# A nanobody interface with a cupin protein from Pontiella

## The target and its site

The target is a cupin type-2 domain-containing protein from Pontiella, and the sequence used here may represent a single domain of it. The site consists of a proline-rich loop and the strands and loops beside it.

Target sequence: MDIYNVENGETVFDQDGCVGTRLYEAAGCEYVHLAIAPGGGIPEHALPLAVSFYVLEGRGRCTVSGAECEVSAGEMVECPPNEPRGWRNESAETLQVLVIKRAANRAGHELR

Starting nanobody: EVQLVESGGGLVQAGGSLRLSCVASGITNGLNYAAWYRQPPGNERDWVATIYDDVTVYADSVKGRFTVSRDNAKNTLYLQMNSLEPEDTATYYCWDIRTRIWGQGTLVTVSS

Computed backbone of the complex, before any changes:
């Protein structure tokens, strides 16, 4: 049994007030922990992947397909493939988000 | 160390074409997961297009006019811009999706 957490994960980026740590990757899924400092964020962009964002701690402003909403701990946002998504932390606290990227949502990777 | 350098910007008349390049150094596979952004004068940086492995996704405002391609042997990402309009005037940036590193930008000016 392996336990995955931020302390034993691989930091894959540290930019724009956002630190991403890969916790686990297998079978077309990638699990990343985001730590977004106050004032930090992720620029809006589209990917050909479905992405789930589950807020672990804090709150932030999430944009998906032009719709914007504040999302808090214990809440989850689903982002369909090919729709722009982004985050901004306008709070005074660090925002922590679990990101689940599912390659199975690409045309060739749908579950069949 | 990963660096991204854009080039190919310049002045072009409306209806014209330009091809931008983004050369990555420090890795050989960094541009398989990359995006183009643009920042019009006095505005925020807007997402333009994504390349994710062999899949490309475009913002609605450029679809049908802009094409992303890459040359793996040269570690270079391209943005072919056709039917340019004055509204396409911006500094264009390349962004590596995995490392979140930005290029320095290249200016495109489209005159009427």
């Amino acid at each position: 049994m392996d336990i995955y957490n931020v302390e034993n994960g691989e930091t894959v980026f540290d930019q724009d007030g956002c630190v991403g740590t890969r916790l686990y990757e297998a079978a077309g899924c990638e699990y990343v922990h985001l730590a977004i400092a106050p004032g930090g964020g992720i620029p809006e962009h589209a990917l050909p992947l479905a992405v789930s964002f589950y807020v672990l701690e804090g709150r932030g402003r999430c944009t998906v397909s032009g719709a914007e909403c504040e999302v808090s701990a214990g809440e989850m946002v689903e982002c369909p493939p090919n729709e722009p998504r982004g985050w901004r932390n306008e709070s005074a606290e660090t925002l922590q988000v679990l990101v689940i990227k599912r390659a199975a949502n690409r045309a060739g990777h749908e579950l069949r | 160390e990963v660096q991204l350098v854009e080039s190919g910007g310049g002045l072009v008349q409306a209806g014209g074409s330009l091809r931008l390049s983004c050369v990555a150094s420090g890795i050989t596979n960094g541009l398989n997961y990359a995006a183009w952004y643009r920042q019009p004068p006095g505005n925020e940086r807007d997402w333009v297009a994504t390349i994710y492995d062999d899949v490309t996704v475009y913002a609605d405002s450029v679809k049908g006019r802009f094409t992303v391609s890459r040359d793996n042997a040269k570690n270079t990402l391209y943005l072919q811009m056709n039917s340019l309009e004055p509204e396409d005037t911006a500094t264009y940036y390349c962004w590596d999706i995995r490392t979140r590193i930005w290029g320095q930008g290249t200016l495109v000016t489209v005159s009427s």

All structures are computed, and every effect on binding comes from calculation rather than experiment. Residues are numbered sequentially along each chain, with no antibody numbering scheme.

In the starting model, the target's loop from Pro43 to Leu49 lies across the nanobody. The binder's Tyr37 and Thr50 hydrogen-bond to its backbone, at Glu44 and Ala46 respectively, while Trp47, CDR2 and CDR3 pack against it. CDR3 also reaches the target's Phe13 and Gln15, and the binder's Trp102 hydrogen-bonds to the target's Asp16. Each mutant is made from, and compared with, the best design so far, called the parent.

## CDR2 and CDR3 across the site

The first mutant changes aspartate 53 to tryptophan in CDR2 and tryptophan 95 to leucine in CDR3. Asp53 has no steady target contact, whereas Trp95 packs against the target's Pro43 and His45. The result is a large predicted loss, with no reliable placement of the binder. Leucine may be too small to cover those two rings, although the added bulk at 53 could also be responsible.

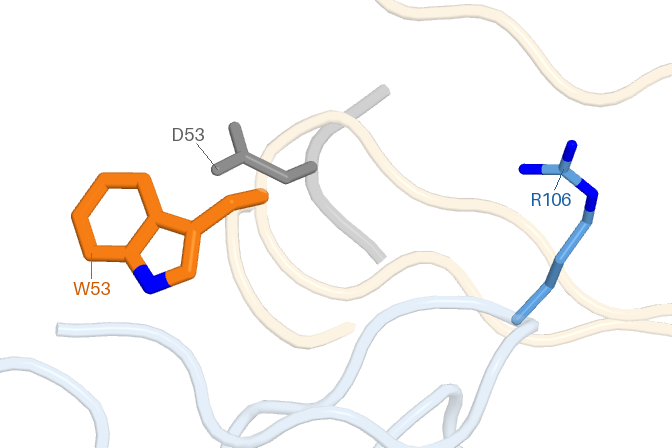
Aspartate 53 to tryptophan near the target's Arg106, with the old side chain gray, the new one orange and target residues blue, as in all close-ups. Each close-up shows one of several predicted models, with close polar atoms joined by dashes; the description keeps to bonds found in a majority of the models.

Tyrosine 52 to tryptophan is paired with arginine 100 to histidine. Tyr52 rests on the target's Leu47, Pro48 and Leu49, and Arg100 lies against its Phe13 and Gln15, close to the like charge of its Lys101. This mutant is expected to be a stronger binder and becomes the parent. Trp52 keeps the same partners, while His100 adds the target's Ile42. A compact, largely neutral ring plausibly fits here and relieves repulsion, but the two changes are not separated.

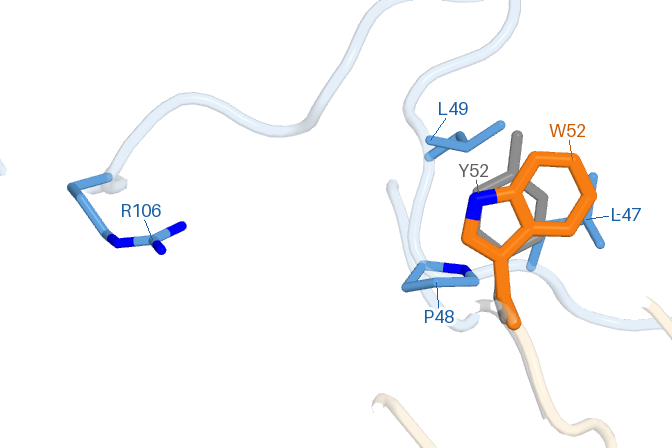
Tyrosine 52 to tryptophan, with the target's Leu47, Pro48, Leu49 and Arg106.

Tryptophan 52 to leucine alters that same contact with Leu47, Pro48 and Leu49, and comes with threonine 99 to methionine, where the threonine only grazes the target's Val12, Phe13 and Gln15. The pair is predicted to be severely damaging. No dependable complex emerges, perhaps because leucine lacks the broad face of an aromatic ring, though methionine may contribute.

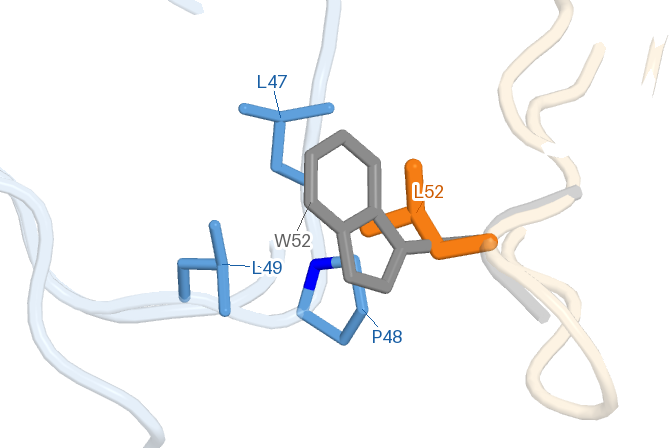
Tryptophan 52 to leucine, laid onto the parent's pose beside the target's Leu47, Pro48 and Leu49.

Histidine 100 to tryptophan enlarges the ring that sits against the target's Phe13, Gln15 and Ile42. A weaker binder is expected. Trp100 retains Phe13 and Ile42 but loses Gln15, and the binder's Trp95 and Ile101 lose their contacts with Pro43 and Gln15 respectively. The larger ring probably displaces the surrounding part of CDR3.

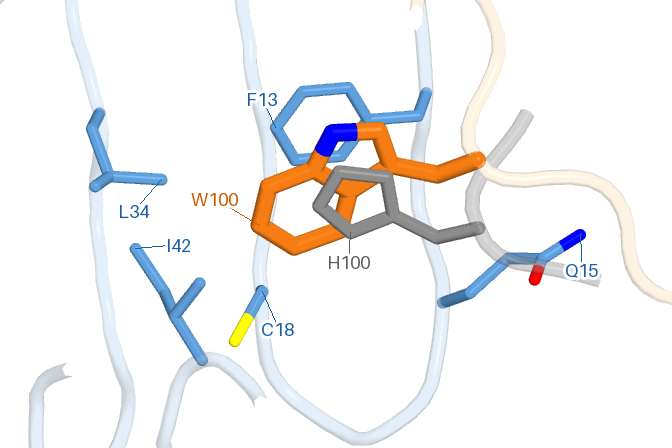
Histidine 100 to tryptophan among the target's Phe13, Gln15, Cys18, Leu34 and Ile42.

## The CDR2 hairpin and its neighbours

Valine 57 to isoleucine lengthens a CDR2 side chain that touches the target's Pro48 and Asn82. The change is predicted to be advantageous, and it is carried forward. Ile57 keeps both contacts and also reaches the target's Ala46 and Leu47. Its extra carbon likely fills space along the loop while preserving the branched shape that suits a strand.

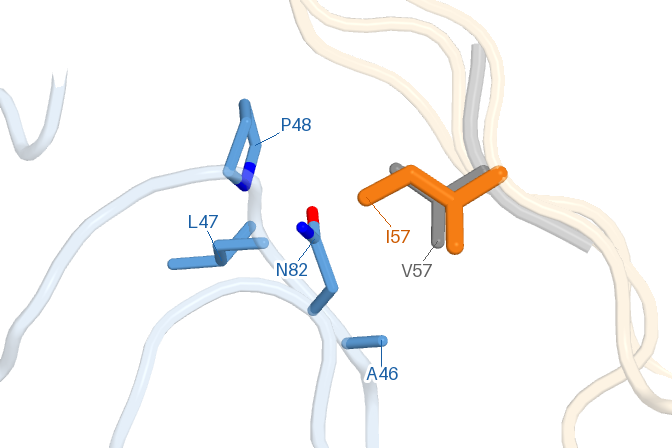
Valine 57 to isoleucine, with the target's Ala46, Leu47, Pro48 and Asn82.

Two hydrophobic side chains shrink in valine 55 to glycine and isoleucine 101 to valine. Val55 packs on the target's Pro48, and Ile101 lightly meets its Gln15. Predicted binding falls sharply, and the binder's position becomes uncertain. Glycine removes the side chain facing the proline and may loosen CDR2, which seems the likelier cause, but neither change is tested alone.

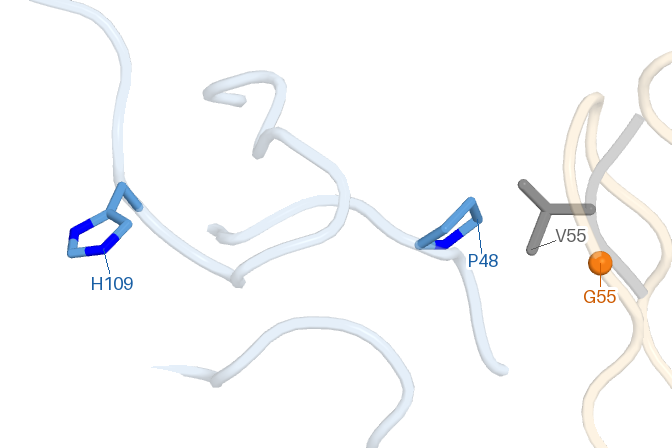
Valine 55 to glycine near the target's Pro48 and His109.

Tyrosine 33 to phenylalanine, at a CDR1 position without steady contact, accompanies threonine 99 to serine, at the fringe of the target's Val12, Phe13 and Gln15. Both are predicted to be tolerated, and the parent stays. Phe33 remains off the interface and Ser99 brushes the same residues, suggesting that the deleted hydroxyl and methyl groups do little there.

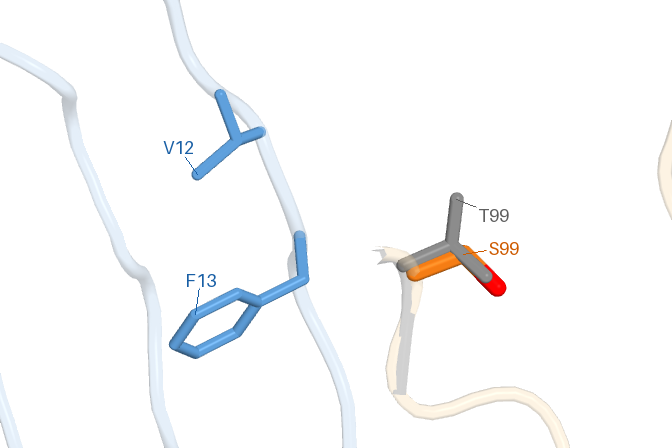
Threonine 99 to serine beside the target's Val12 and Phe13.

Aspartate 54 to tyrosine replaces a CDR2 residue that makes no lasting contact with the target. The predicted loss is large, and no binding arrangement can be trusted. Contacts do not explain this; the small, charged aspartate may support the hairpin's turn.

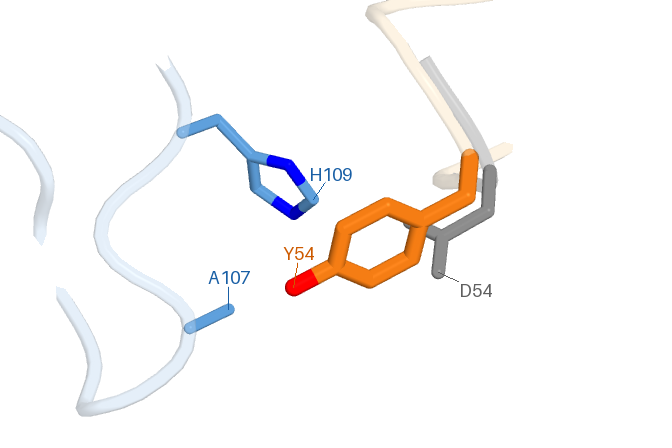
Aspartate 54 to tyrosine, laid onto the parent's pose near the target's Ala107 and His109.

Aspartate 53 to glutamate is combined with arginine 98 to glycine. Asp53 lacks a regular partner, and Arg98 sits near the target's similarly charged Arg22. Predicted binding is essentially unchanged, so the parent is retained. Glu53 finds no partner either, and Gly98 just skims the target's Val12 and Phe13. The repulsion may be minor, or its relief may be offset by glycine's flexibility.

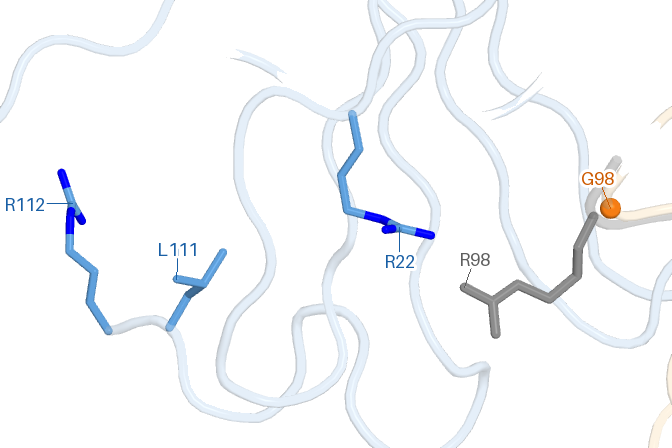
Arginine 98 to glycine, with the target's Arg22, Leu111 and Arg112.

Tyrosine 33 to leucine and aspartate 53 to lysine both concern residues with no steady hold on the target. This mutant is expected to be a much weaker binder, and it has no well-defined pose. The contacts offer no explanation, and either the charge reversal or an effect of leucine on loop shape could be involved.

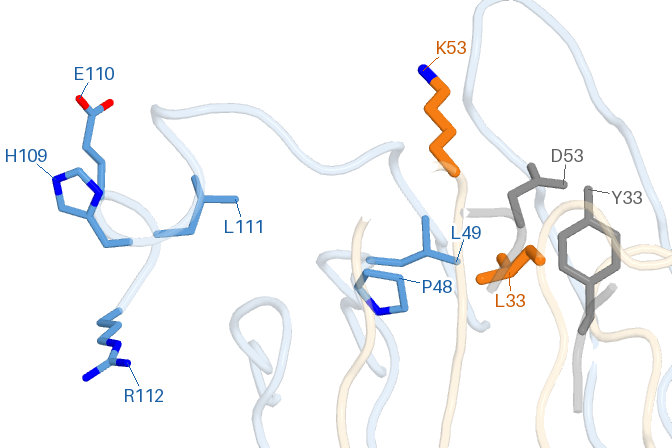
Tyrosine 33 to leucine and aspartate 53 to lysine, with the target's Pro48, Leu49 and His109 to Arg112.

## The CDR3 rim and the CDR2 face

Threonine 99 to methionine recurs, now with isoleucine 101 to serine. Both original residues touch the target's Gln15 lightly, and Thr99 also skirts Val12 and Phe13. A large predicted loss follows. The binder shifts, leaving both new residues with only a faint contact to Gln15, on which its Trp102 now packs. Its Tyr37 and Trp95 leave the target's Pro43, and Tyr37's hydrogen bond to the Glu44 backbone disappears. These rim positions may therefore help to align the centre of the interface.

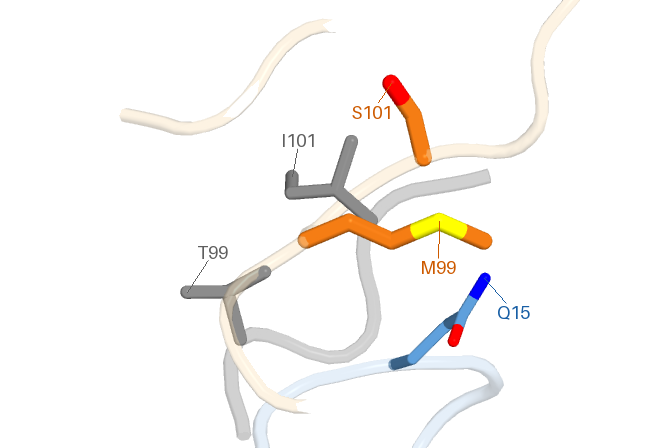
Threonine 99 to methionine and isoleucine 101 to serine near the target's Gln15, with the parent laid onto the new pose.

Aspartate 54 to leucine puts an aliphatic side chain at this non-contacting position. It is predicted to be highly damaging, and the complex cannot be modelled with confidence. Since tyrosine behaves alike, the aspartate probably serves the shape or solvation of CDR2 in a way that bulky, uncharged residues cannot.

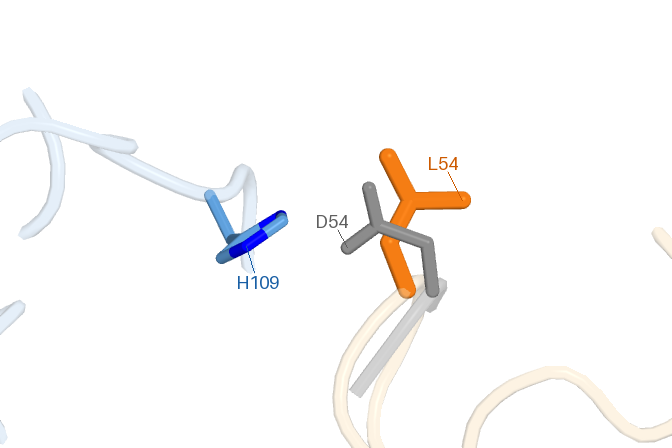
Aspartate 54 to leucine, laid onto the parent's pose near the target's His109.

Tryptophan 52 to serine and isoleucine 57 to aspartate make CDR2 more polar. Between them, the original residues cover the target's Ala46 to Leu49 and Asn82. The mutant is expected to bind far more weakly and finds no convincing position. Serine offers little surface and aspartate is costly to bury, so either could undo this mostly nonpolar contact.

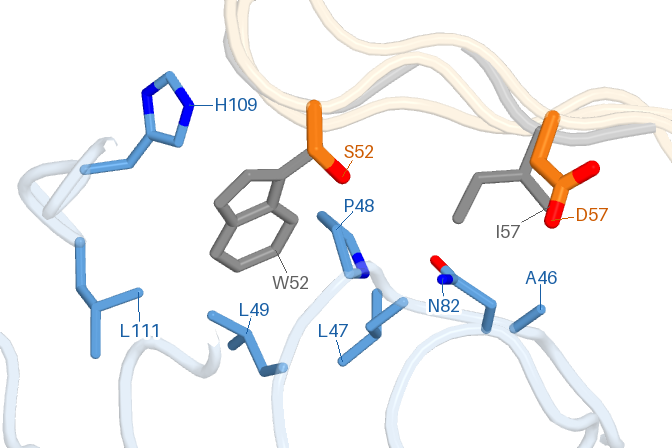
Tryptophan 52 to serine and isoleucine 57 to aspartate, laid onto the parent's pose with the target's Ala46 to Leu49, Asn82, His109 and Leu111.

Asparagine 29 to arginine, at a CDR1 position clear of the target, is joined by threonine 99 to valine, which removes the hydroxyl from a marginal neighbour of the target's Val12, Phe13 and Gln15. The predicted loss is substantial. Neither new residue makes steady contact. The binder's Arg98 gains a salt bridge to the target's Glu25, but its Trp47, Trp95 and His100 lose Pro84, Pro43 and Gln15 respectively. The new charge pair apparently cannot repay the lost packing, and which change causes the rearrangement is unresolved.

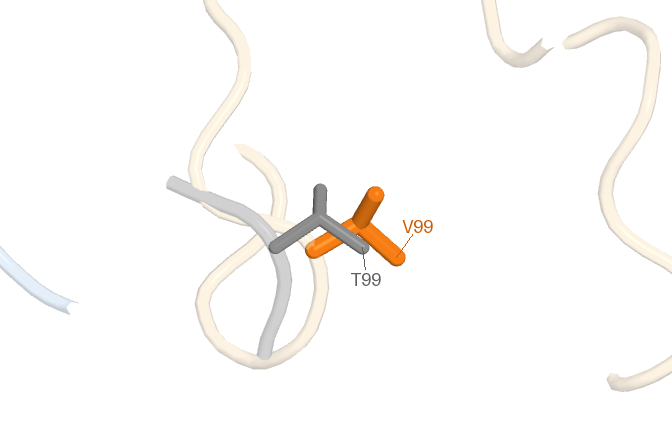
Threonine 99 to valine, with the parent laid onto the new pose and no target residue close enough to draw.

Isoleucine 57 to proline comes with threonine 99 to glycine. Ile57 lies along the target's Ala46, Leu47, Pro48 and Asn82, while Thr99 makes its slight contacts around Phe13. Together they are predicted to be very damaging, leaving the docking unresolved. Proline could distort the CDR2 strand, and glycine could make CDR3 too mobile.

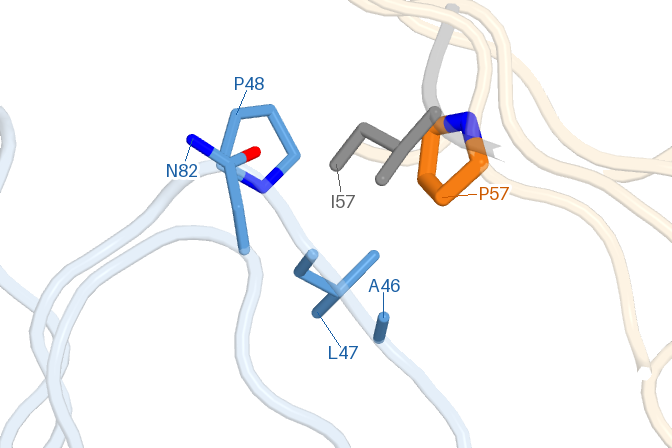
Isoleucine 57 to proline, with the target's Ala46, Leu47, Pro48 and Asn82.

## CDR2 and the outer loops

Tryptophan 52 to tyrosine restores the original ring against the target's Leu47, Pro48 and Leu49, while aspartate 53 to leucine replaces its non-contacting neighbour. The outcome is a predicted gain, and this mutant becomes the parent. Tyr52 covers the same residues and Leu53 makes no steady contact, but the binder's framework Glu44 now forms a salt bridge with the target's Arg88. A subtle reseating may be responsible, although the local contacts do not show how, or through which change.

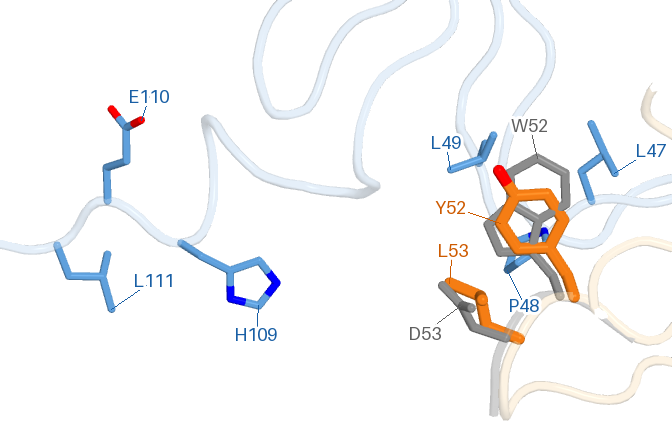
Tryptophan 52 to tyrosine and aspartate 53 to leucine, with the target's Leu47 to Leu49 and His109 to Leu111.

In CDR1, asparagine 29 to glycine and tyrosine 33 to glutamate replace residues without steady target contacts. The pair is predicted to be neutral and is not kept. The new residues also stay off the target, which probably explains the tolerance, although the binder's Trp102 loses its hydrogen bond to the target's Asp16.

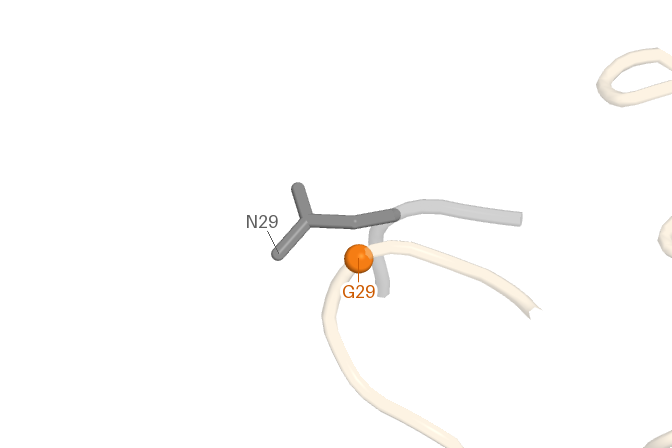
Asparagine 29 to glycine, with no target residue close enough to draw.

Valine 55 to methionine, against the target's Pro48, is paired with arginine 98 to threonine, near its Arg22. The mutant is expected to bind about as well as the parent, which remains in place. Met55 preserves the proline contact and Thr98 packs on the target's Arg112, but the salt bridge to Arg88 is lost. Small benefits and costs may cancel.

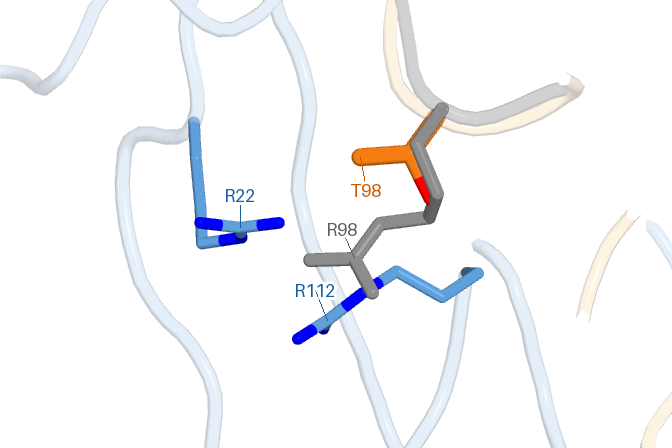
Arginine 98 to threonine, with the target's Arg22 and Arg112.

## What the target asks of a binder

The best design carries aspartate 53 to leucine, valine 57 to isoleucine and arginine 100 to histidine, with tyrosine restored at 52. It is expected to be a much stronger binder than the starting nanobody, and its interface is modelled with confidence.

Final nanobody: EVQLVESGGGLVQAGGSLRLSCVASGITNGLNYAAWYRQPPGNERDWVATIYLDVTIYADSVKGRFTVSRDNAKNTLYLQMNSLEPEDTATYYCWDIRTHIWGQGTLVTVSS

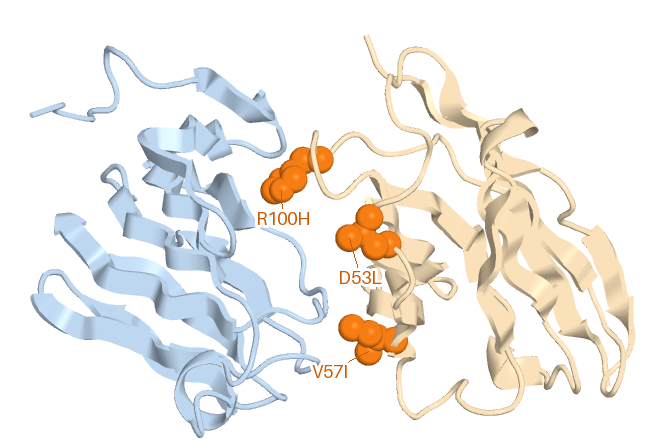
The final complex, with the target pale blue, the binder pale orange and side chains that differ from the start as orange spheres.

The predictions favor close, largely hydrophobic coverage of the target's Pro43 to Leu49 loop. The binder's Tyr37, Trp47, Trp95 and Trp102 supply aromatic surfaces, Ile97 meets the target's Leu47, and Tyr37 and Thr50 hydrogen-bond to the loop's backbone. Of these, only Trp95 is varied, and never alone. In CDR2, the preferred pattern is an aromatic ring at 52, a nonpolar side chain at 55 and isoleucine at 57, all gathered around the target's Pro48.

Against the target's Phe13, Gln15 and Ile42, the predictions favor a compact histidine at binder position 100, with a small hydroxyl-bearing residue at 99 and isoleucine at 101. Leucine at 53 and the binder's Glu44 salt bridge to Arg88 belong to the best model, though their separate contributions are unknown. Removing the binder's Arg98 brings no evident predicted benefit.

The clearest changes to avoid are tryptophan at 100 and bulky, uncharged replacements for Asp54. Evidence from paired changes also argues against losing the rings at 52 and 95, glycine at 55, aspartate or proline at 57, and methionine, valine or glycine at 99.